# Reading a nanobody interface on a DUF4426 domain

A phenylalanine on a target helix sits at the heart of this site, with all three binding loops (CDRs) of the starting nanobody gathered around it. The target is a DUF4426 domain-containing protein from Gammaproteobacteria. All structures and binding effects here come from computation, and none has been tested experimentally.

Target: MNFAYRVFSAISLGLLLCFSAASQAQETPPVTATSKQFGNDTVHFSVLNTSFLTPQVARSYGIVRGKNKFLINVSVRRQSGPDNIALRATINGTQSDLIHRTPLDFREVIEQDAVYYIAEFAISNDERRDFRLQVNVDDKPSYDVQFIKMLYVDK

Starting nanobody: EVQLVESGGGLVQAGGSLRLSCAASGFTVRTSNMYWYRQAPGKEREWVAAISLDGLKTYADSVKGRFTISRDNSKNTVYLQMNSLKPEDTAVYYCNVQNFIGLNTRLDYWGQGTQVTVSS

Folding the sequences together gives this model.
């Protein structure tokens, strides 16, 4: 069974592509995942246009779908020997255009093998957005993540 | 078995047009997010266009205004209409489907690609 074609983990693809595109805003579809490694811990983050979620998936997570509505999804995973486990975290973040920096209001979503942190936001036009996250797990120092994403809306 | 088969590539003069087709089997295009990507020799694969399951169309800045994504649900086929072609559009073009089965879990399939060559 080809795992890459049946179940696509954003983790593996994001890691391989990050080294190639680290310095520039990348033109990407609304569904892209990226990660940053901190020792045995990896912070996974993605931004997507909610119009790409099925109504069923969106309802399952309490997400409002819309052509100008987006979510950011953050998770932390720890590699412990052969095991890769989800960690609970405290996430503080902001998103910014060239003019305003706005807090992201994250909520926790717990599933059997995963813990996600979801914040929803909207934009009015195609915009370049700067995201800054501070992720705290255990008593470790904050994992700091900054990335830039070009976001697209239907006009 | 999921399959995506691209066709319609070829050699074209700059300023010309081509229409790519992606025939899908094993799933329904109407309820799927469908994508076009391209990869030029020695470069990373890059996203070109997408159409959401609701029909929201999005484009990379480099092709906006020149390329149009569409689908024909009766033929289970996605199209990429490419107008005003430039030599920098030369690449292998890939069709892709990404369907969410959970927020972080997607079924993700690729076609084999079709070559587009734009001569100056």
């Amino acid at each position: 069974m080809n795992f890459a074609y049946r179940v696509f983990s954003a983790i593996s693809l994001g890691l391989l592509l990050c080294f190639s595109a680290a310095s520039q805003a990348q033109e990407t579809p609304p569904v892209t995942a990226t990660s940053k490694q901190f020792g045995n811990d990896t912070v996974h983050f993605s931004v997507l246009n909610t119009s790409f979620l099925t109504p069923q998936v969106a309802r399952s997570y309490g997400i409002v779908r819309g052509k100008n509505k987006f979510l950011i999804n953050v998770s932390v995973r720890r590699q412990s020997g052969p095991d890769n486990i989800a960690l609970r975290a405290t996430i503080n973040g902001t998103q910014s255009d060239l003019i305003h920096r706005t807090p992201l209001d994250f909520r926790e979503v717990i599933e059997q093998d995963a813990v996600y942190y979801i914040a929803e936001f909207a934009i009015s036009n195609d915009e370049r957005r700067d995201f800054r996250l501070q992720v705290n797990v255990d008593d470790k120092p904050s994992y700091d993540v900054q990335f830039i994403k070009m976001l697209y809306v239907d006009k | 078995e999921v399959q995506l088969v691209e066709s319609g590539g070829g050699l074209v003069q700059a300023g010309g047009s081509l229409r790519l087709s992606c025939a899908a089997s094993g799933f329904t295009v109407r309820t799927s997010n469908m994508y076009w990507y391209r990869q030029a020799p020695g470069k990373e694969r890059e996203w070109v266009a997408a159409i959401s399951l609701d029909g929201l169309k999005t484009y990379a800045d480099s092709v906006k205004g020149r390329f149009t994504i569409s689908r024909d649900n009766s033929k289970n086929t996605v199209y990429l209409q490419m107008n005003s072609l430039k030599p920098e559009d030369t690449a292998v073009y890939y069709c892709n489907v990404q369907n969410f089965i959970g927020l972080n879990t997607r079924l993700d399939y690729w076609g084999q690609g079709t070559q587009v060559t734009v001569s100056s």

Numbering runs sequentially along each chain rather than following an antibody scheme. The central phenylalanine is target Phe52. Mutations are always in the binder, and each design is compared with the reference, the best design up to that point.

## 1. Y35N, A50K, G102I, T105W

What happens when Y35N in CDR1 and A50K in CDR2 join G102I and T105W in CDR3?

Prediction: The design underperforms severely in silico, with no reliable binding pose. Binder Tyr35 and Ala50 both rest against target Phe52 in the reference, and Tyr35 also meets target Pro29. Polar or charged replacements may suit that nonpolar patch poorly, though the bulk added at the lightly engaged positions 102 and 105 could also matter.

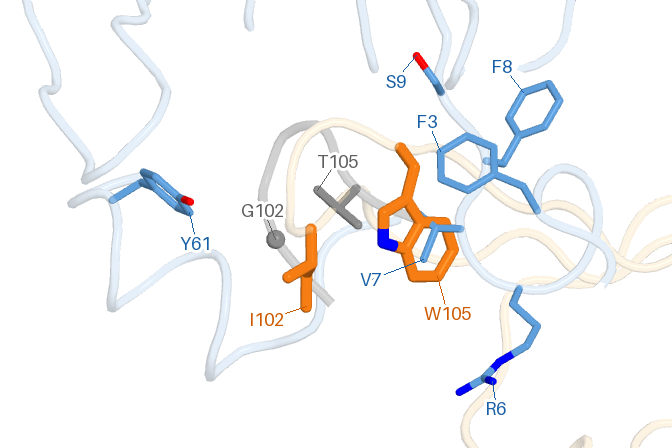
G102I and T105W laid onto the reference pose near target Val7, Phe8 and Tyr61, with old side chains gray, new ones orange and target residues blue. Dashes in these pictures mark polar contacts in a single prediction; the text goes by what most predictions agree on, which may be fewer bonds.

## 2. L53D, K57S, T58G, G102D

How does the binder respond to L53D, K57S and T58G in CDR2, with G102D in CDR3?

Prediction: These mutations are predicted to impair binding greatly, and the model cannot place the binder with confidence. In the reference, binder Leu53 lies against target Thr54 and binder Thr58 against target Tyr152, while the other two positions only graze the target. Lost packing and added negative charge are both plausible causes.

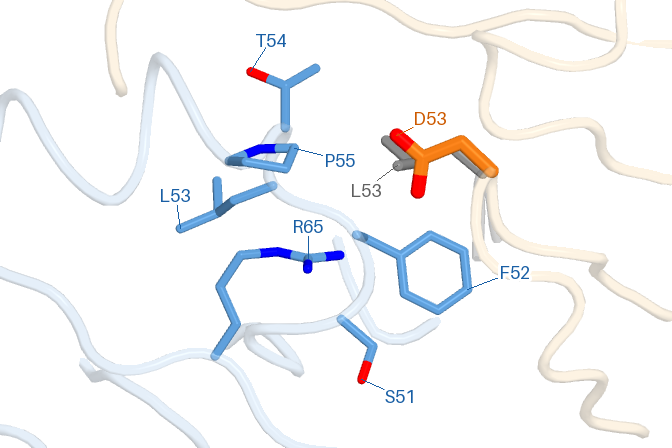
L53D laid onto the reference pose near target Phe52, Thr54 and Arg65.

## 3. T58I

What does T58I do in CDR2?

Prediction: It is predicted to improve binding and becomes part of the reference. Both threonine and isoleucine contact target Tyr152. Isoleucine keeps the branched shape while replacing the hydroxyl with hydrocarbon, which probably offers the aromatic ring a better surface.

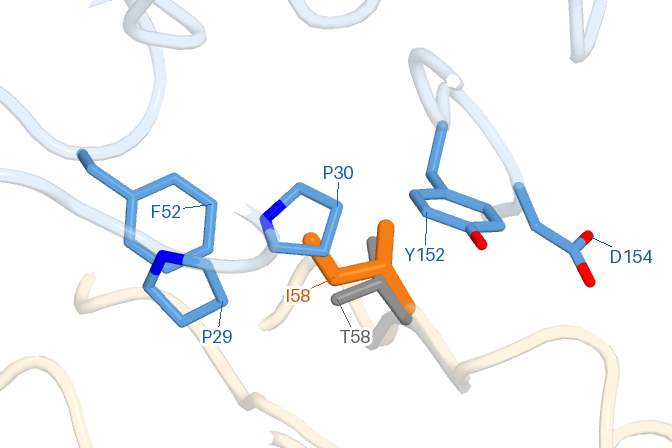
T58I beside target Pro29, Pro30 and Tyr152.

## 4. I58L, Y59M, F100Q, I101M

What follows from I58L and Y59M in CDR2, plus F100Q and I101M in CDR3?

Prediction: This design is expected to be a weaker binder. The pose shifts, and binder position 58 leaves target Tyr152 for Pro30, Phe52 and Asp154. Binder Gln100 keeps phenylalanine's contact with target Leu53 but loses Leu48, and neither methionine holds a steady contact.

Elsewhere, binder Leu53 gains target Pro55, while binder Leu103 loses target Tyr116. Poorer hydrophobic packing may explain the decline, but no single mutation can be blamed.

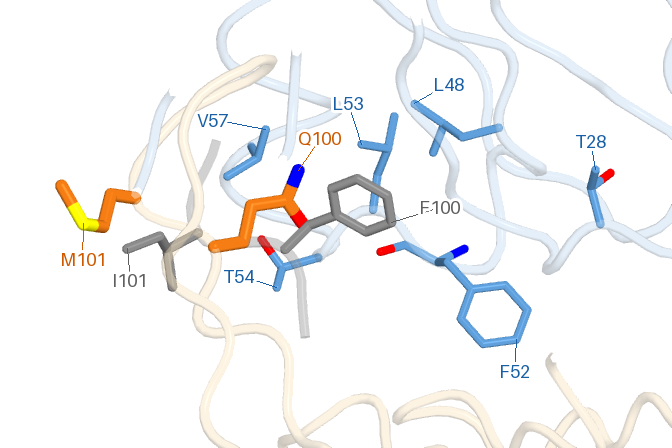
F100Q and I101M near target Leu48, Leu53 and Val57.

## 5. D54R

What is the effect of reversing a CDR2 charge with D54R?

Prediction: The reversal is predicted to diminish binding sharply, leaving no dependable pose. Binder Asp54 forms a salt bridge with target Arg65. Arginine cannot make that bridge and would bring two positive charges together, a likely reason for the loss.

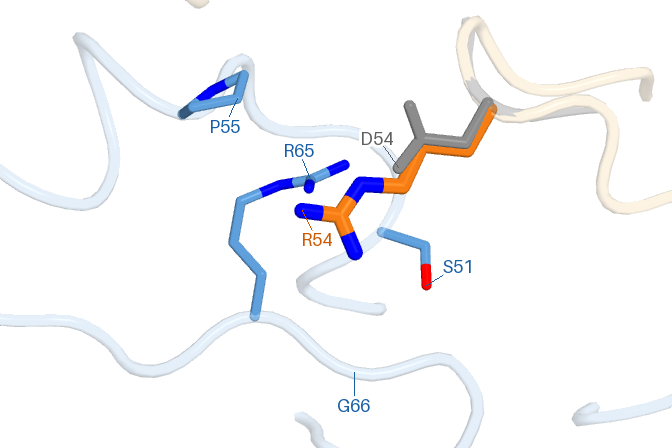
D54R laid onto the reference pose near target Pro55 and Arg65.

## 6. Y35L, S52Y, Y59R, L103R

How do Y35L, S52Y, Y59R and L103R fare across the three loops?

Prediction: The result is expected to be a far weaker binder, without a credible docking position. Binder Leu103 normally nestles among target Leu53, Tyr61, Ile63, Tyr116 and Ile118, where a charged arginine would probably be hard to bury. The mutations at binder positions 35 and 52 also reshape the surface facing target Phe52, so the cause may be shared.

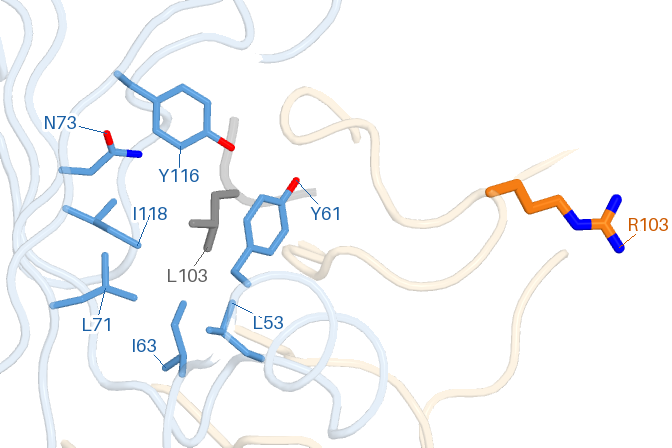
L103R laid onto the reference pose among target Leu53, Tyr61, Ile63, Tyr116 and Ile118.

## 7. L103Y

What does L103Y do on its own in CDR3?

Prediction: It underperforms by a wide margin in silico, and no trustworthy pose emerges. Binder Leu103 occupies the target pocket lined by Leu53, Tyr61, Ile63, Tyr116 and Ile118. Tyrosine is longer, flatter and tipped with a hydroxyl, so this pocket seems to select for shape as well as nonpolar character.

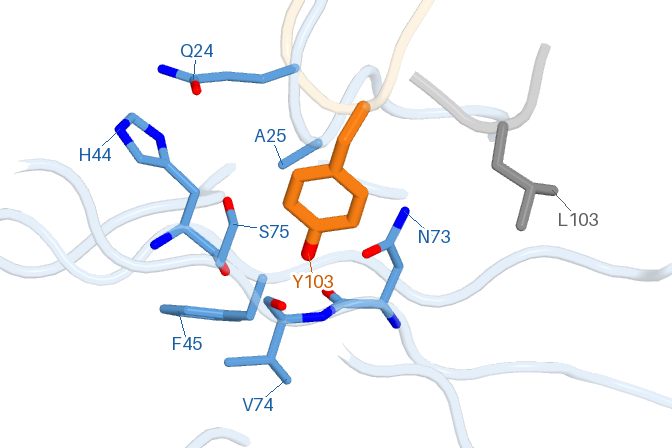
L103Y laid onto the reference pose, with target Phe45, Asn73 and Val74 among the residues drawn.

## 8. N33D, Y35H, L56F, F100L

What comes of N33D and Y35H in CDR1, L56F in CDR2 and F100L in CDR3?

Prediction: Together they are predicted to impair binding severely, and the binder's placement becomes uncertain. Binder Asn33 hydrogen-bonds to the backbone of target Phe52, beside binder Tyr35, and aspartate lacks its donor group. Binder Leu56 against target Val153 and Asp154, and binder Phe100 against target Leu48 and Leu53, also change size. Any of these could contribute.

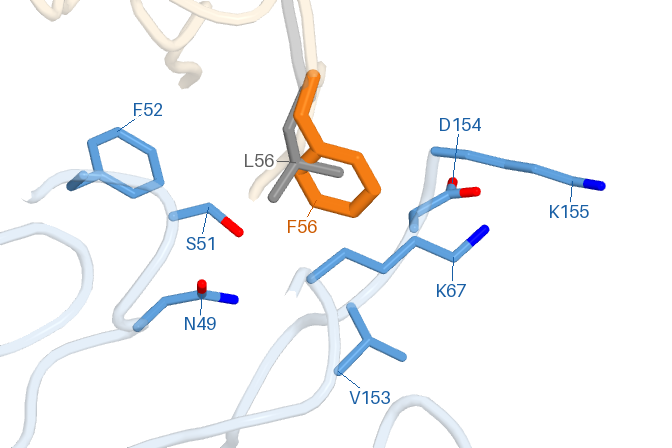
L56F laid onto the reference pose near target Lys67, Val153 and Asp154.

## 9. Y35K, S52L, D54S, R106Q

How does the interface take Y35K, S52L, D54S and R106Q, spread over the three loops?

Prediction: A much weaker binder is expected, with no well-defined pose. Two binder residues facing target Phe52 change, one gaining charge and the other bulk, and serine at 54 cannot form the salt bridge to target Arg65. Binder Arg106 only brushes target Thr28, making its replacement a less obvious suspect.

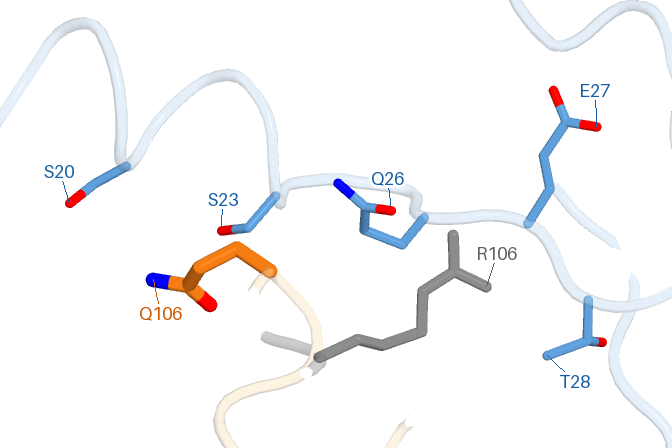
R106Q laid onto the reference pose near target Gln26, Glu27 and Thr28.

## 10. S52N

What changes with S52N in CDR2?

Prediction: The design outperforms the reference in silico and replaces it. As the pose shifts, binder Asn52 keeps serine's packing against target Phe52 and adds hydrogen bonds to the backbone and side chain of target Ser51. The longer amide appears to reach polar partners that serine misses.

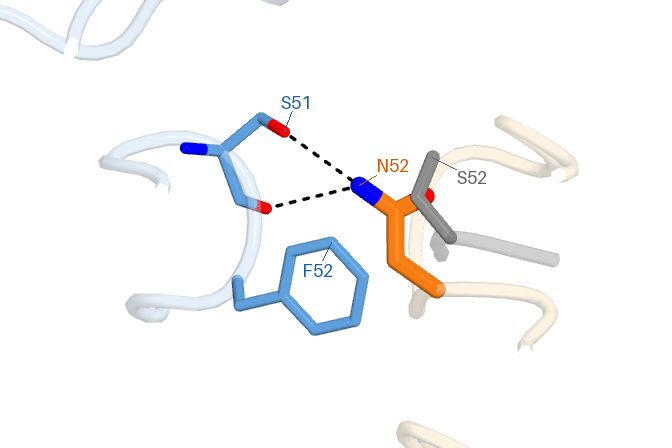
S52N beside target Ser51 and Phe52.

## 11. D54W, L103M, R106V, Y109W

What results from D54W in CDR2 with L103M, R106V and Y109W in CDR3?

Prediction: The combination is predicted to diminish binding greatly and yields no convincing pose. Tryptophan at 54 removes the charge that pairs with target Arg65, and flexible methionine replaces the branched leucine in the target pocket. Binder positions 106 and 109 make only glancing contacts in the reference. Whether methionine alone would fit remains open.

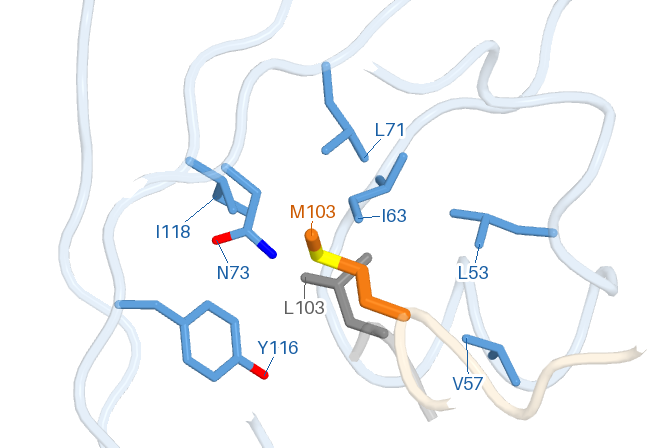
L103M laid onto the reference pose among target Leu53, Ile63, Leu71, Tyr116 and Ile118.

## 12. T105S

What does removing a methyl group with T105S do in CDR3?

Prediction: Binding is predicted to stay about the same, so the reference is unchanged. Binder Thr105 just skims target Gly14, and serine has no lasting contact in the shifted pose. The methyl group seems to contribute little.

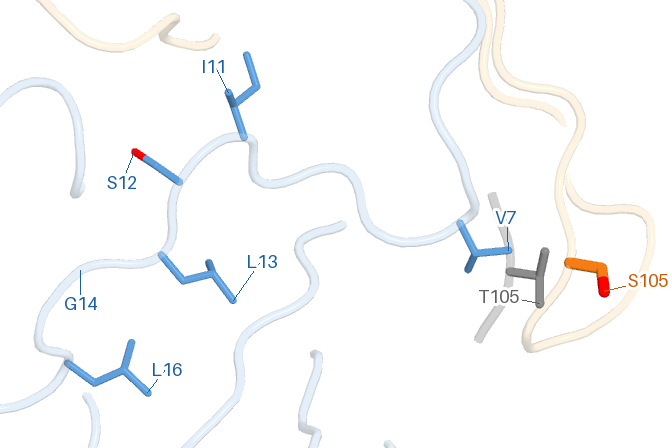
T105S near target Ser12, Leu13 and Gly14.

## 13. G102S, T105S, R106I, D108N

How do G102S, T105S, R106I and D108N act together in CDR3?

Prediction: They are predicted to boost binding, and all are carried into the new reference. Binder Ser102 packs against target Tyr61, which glycine only grazes. Binder Ile106 lightly touches target Tyr5 and Val31, whereas Ser105 and Asn108 have no steady partners.

The pose shifts, costing binder Leu56 its contact with target Lys67 and binder Asn104 its hydrogen bond to target Asn73. The new packing may help, but the gain belongs to the set, of which only T105S is tested alone.

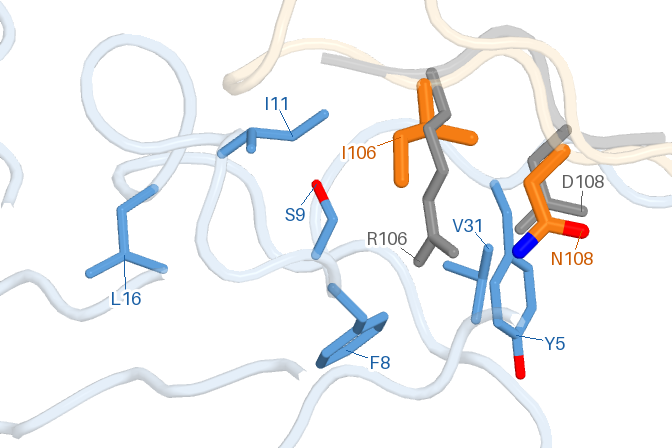
R106I and D108N near target Tyr5, Phe8 and Val31.

## 14. N104Y

What happens when N104Y puts a ring in CDR3?

Prediction: The design performs about equally in silico, and the reference keeps Asn104. That asparagine hydrogen-bonds to target Glu111 and rests on target Tyr116, whereas tyrosine lies against target Ala114. The pose moves, and binder Leu103 loses touch with target Leu71. The new packing may roughly offset these losses.

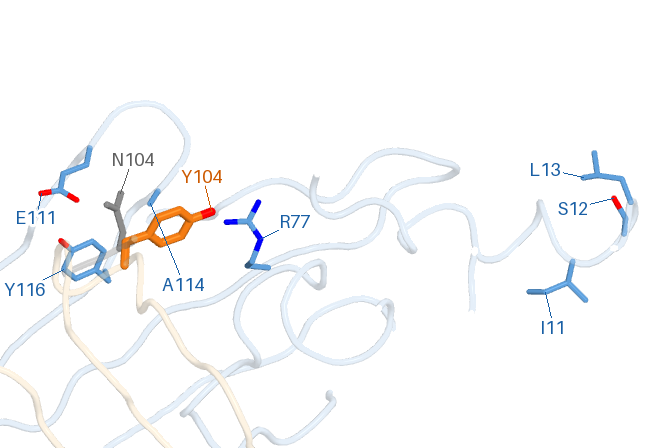
N104Y near target Glu111, Ala114 and Tyr116.

## 15. L53H, L56R, K57I, S102G

What is the net effect of L53H, L56R and K57I in CDR2, with S102G in CDR3?

Prediction: This design underperforms heavily in silico. In a shifted pose, binder His53 keeps leucine's contacts with target Phe52 and Thr54, and adds packing on target Leu53 and backbone hydrogen bonds to target Ser51 and Leu53. Binder Arg56 still touches target Asp154, though without a salt bridge, and Ile57 skims target Lys155.

Binder Gly102 gives up the packing on target Tyr61, but the contacts do not explain so large a drop. Extra hydrogen bonds alone do not guarantee a better design.

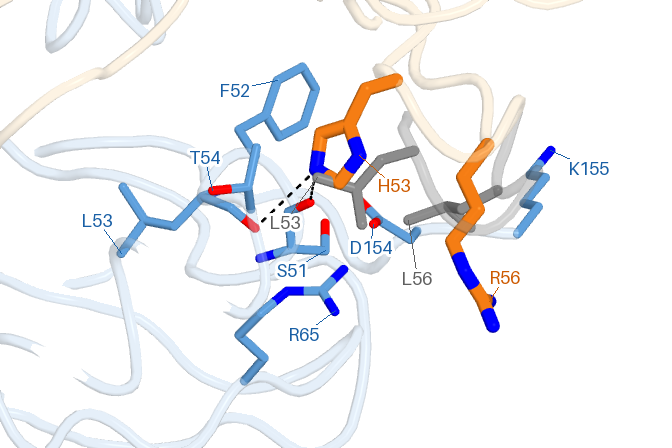
L53H and L56R near target Ser51, Phe52, Thr54 and Asp154.

## 16. I101L

Does moving a side-chain branch with I101L matter in CDR3?

Prediction: Binding is expected to be essentially unchanged, and the reference retains Ile101. Although the pose shifts, both residues only brush target Val57, which probably leaves little to distinguish them.

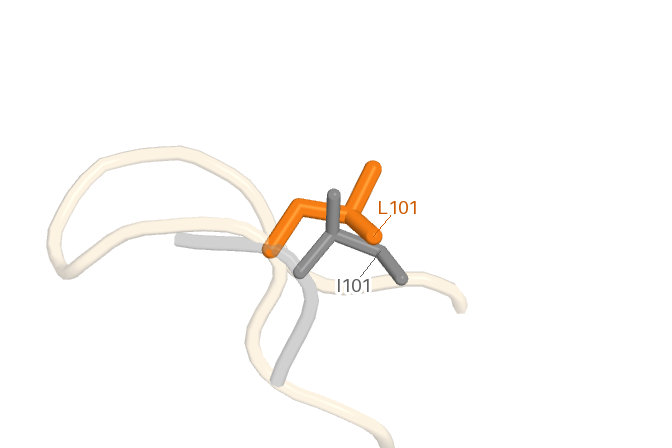
I101L, with no target residue close enough to be drawn.

## What this target wants from a binder

Design 13 is the best overall, carrying T58I, S52N, G102S, T105S, R106I and D108N. It is predicted to bind far better than the starting nanobody, with moderate confidence in the modeled interface.

Final nanobody: EVQLVESGGGLVQAGGSLRLSCAASGFTVRTSNMYWYRQAPGKEREWVAAINLDGLKIYADSVKGRFTISRDNSKNTVYLQMNSLKPEDTAVYYCNVQNFISLNSILNYWGQGTQVTVSS

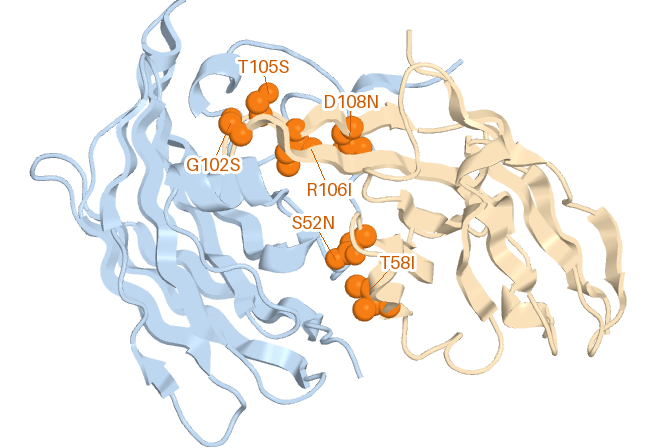
The final complex, with the target pale blue, the binder pale orange and side chains that differ from the start as orange spheres.

The predictions favor a close fit around target Phe52, supplied by binder Asn33, Tyr35, Ala50, Asn52 and Leu53, with the asparagines adding hydrogen bonds. Single mutations give the clearest support for an amide at binder position 52 reaching target Ser51, an acid at 54 facing target Arg65, isoleucine at 58 against target Tyr152, and leucine at 103 in the hydrophobic pocket.

The favored model also has binder Phe100 on target Val31, Leu48 and Leu53, and binder Ser102 on target Tyr61. In the framework, Trp47 covers target Thr28, Pro29 and Tyr152, and Lys64 pairs with target Asp126. None of these contributions is tested in isolation.

Binder positions 101, 104 and 105 tolerate the single mutations tried. The predictions argue against arginine at 54 and tyrosine at 103. Because the evidence comes from combined mutations, they argue more tentatively against replacing Tyr35 or Phe100, or crowding target Phe52 with bulky or charged side chains.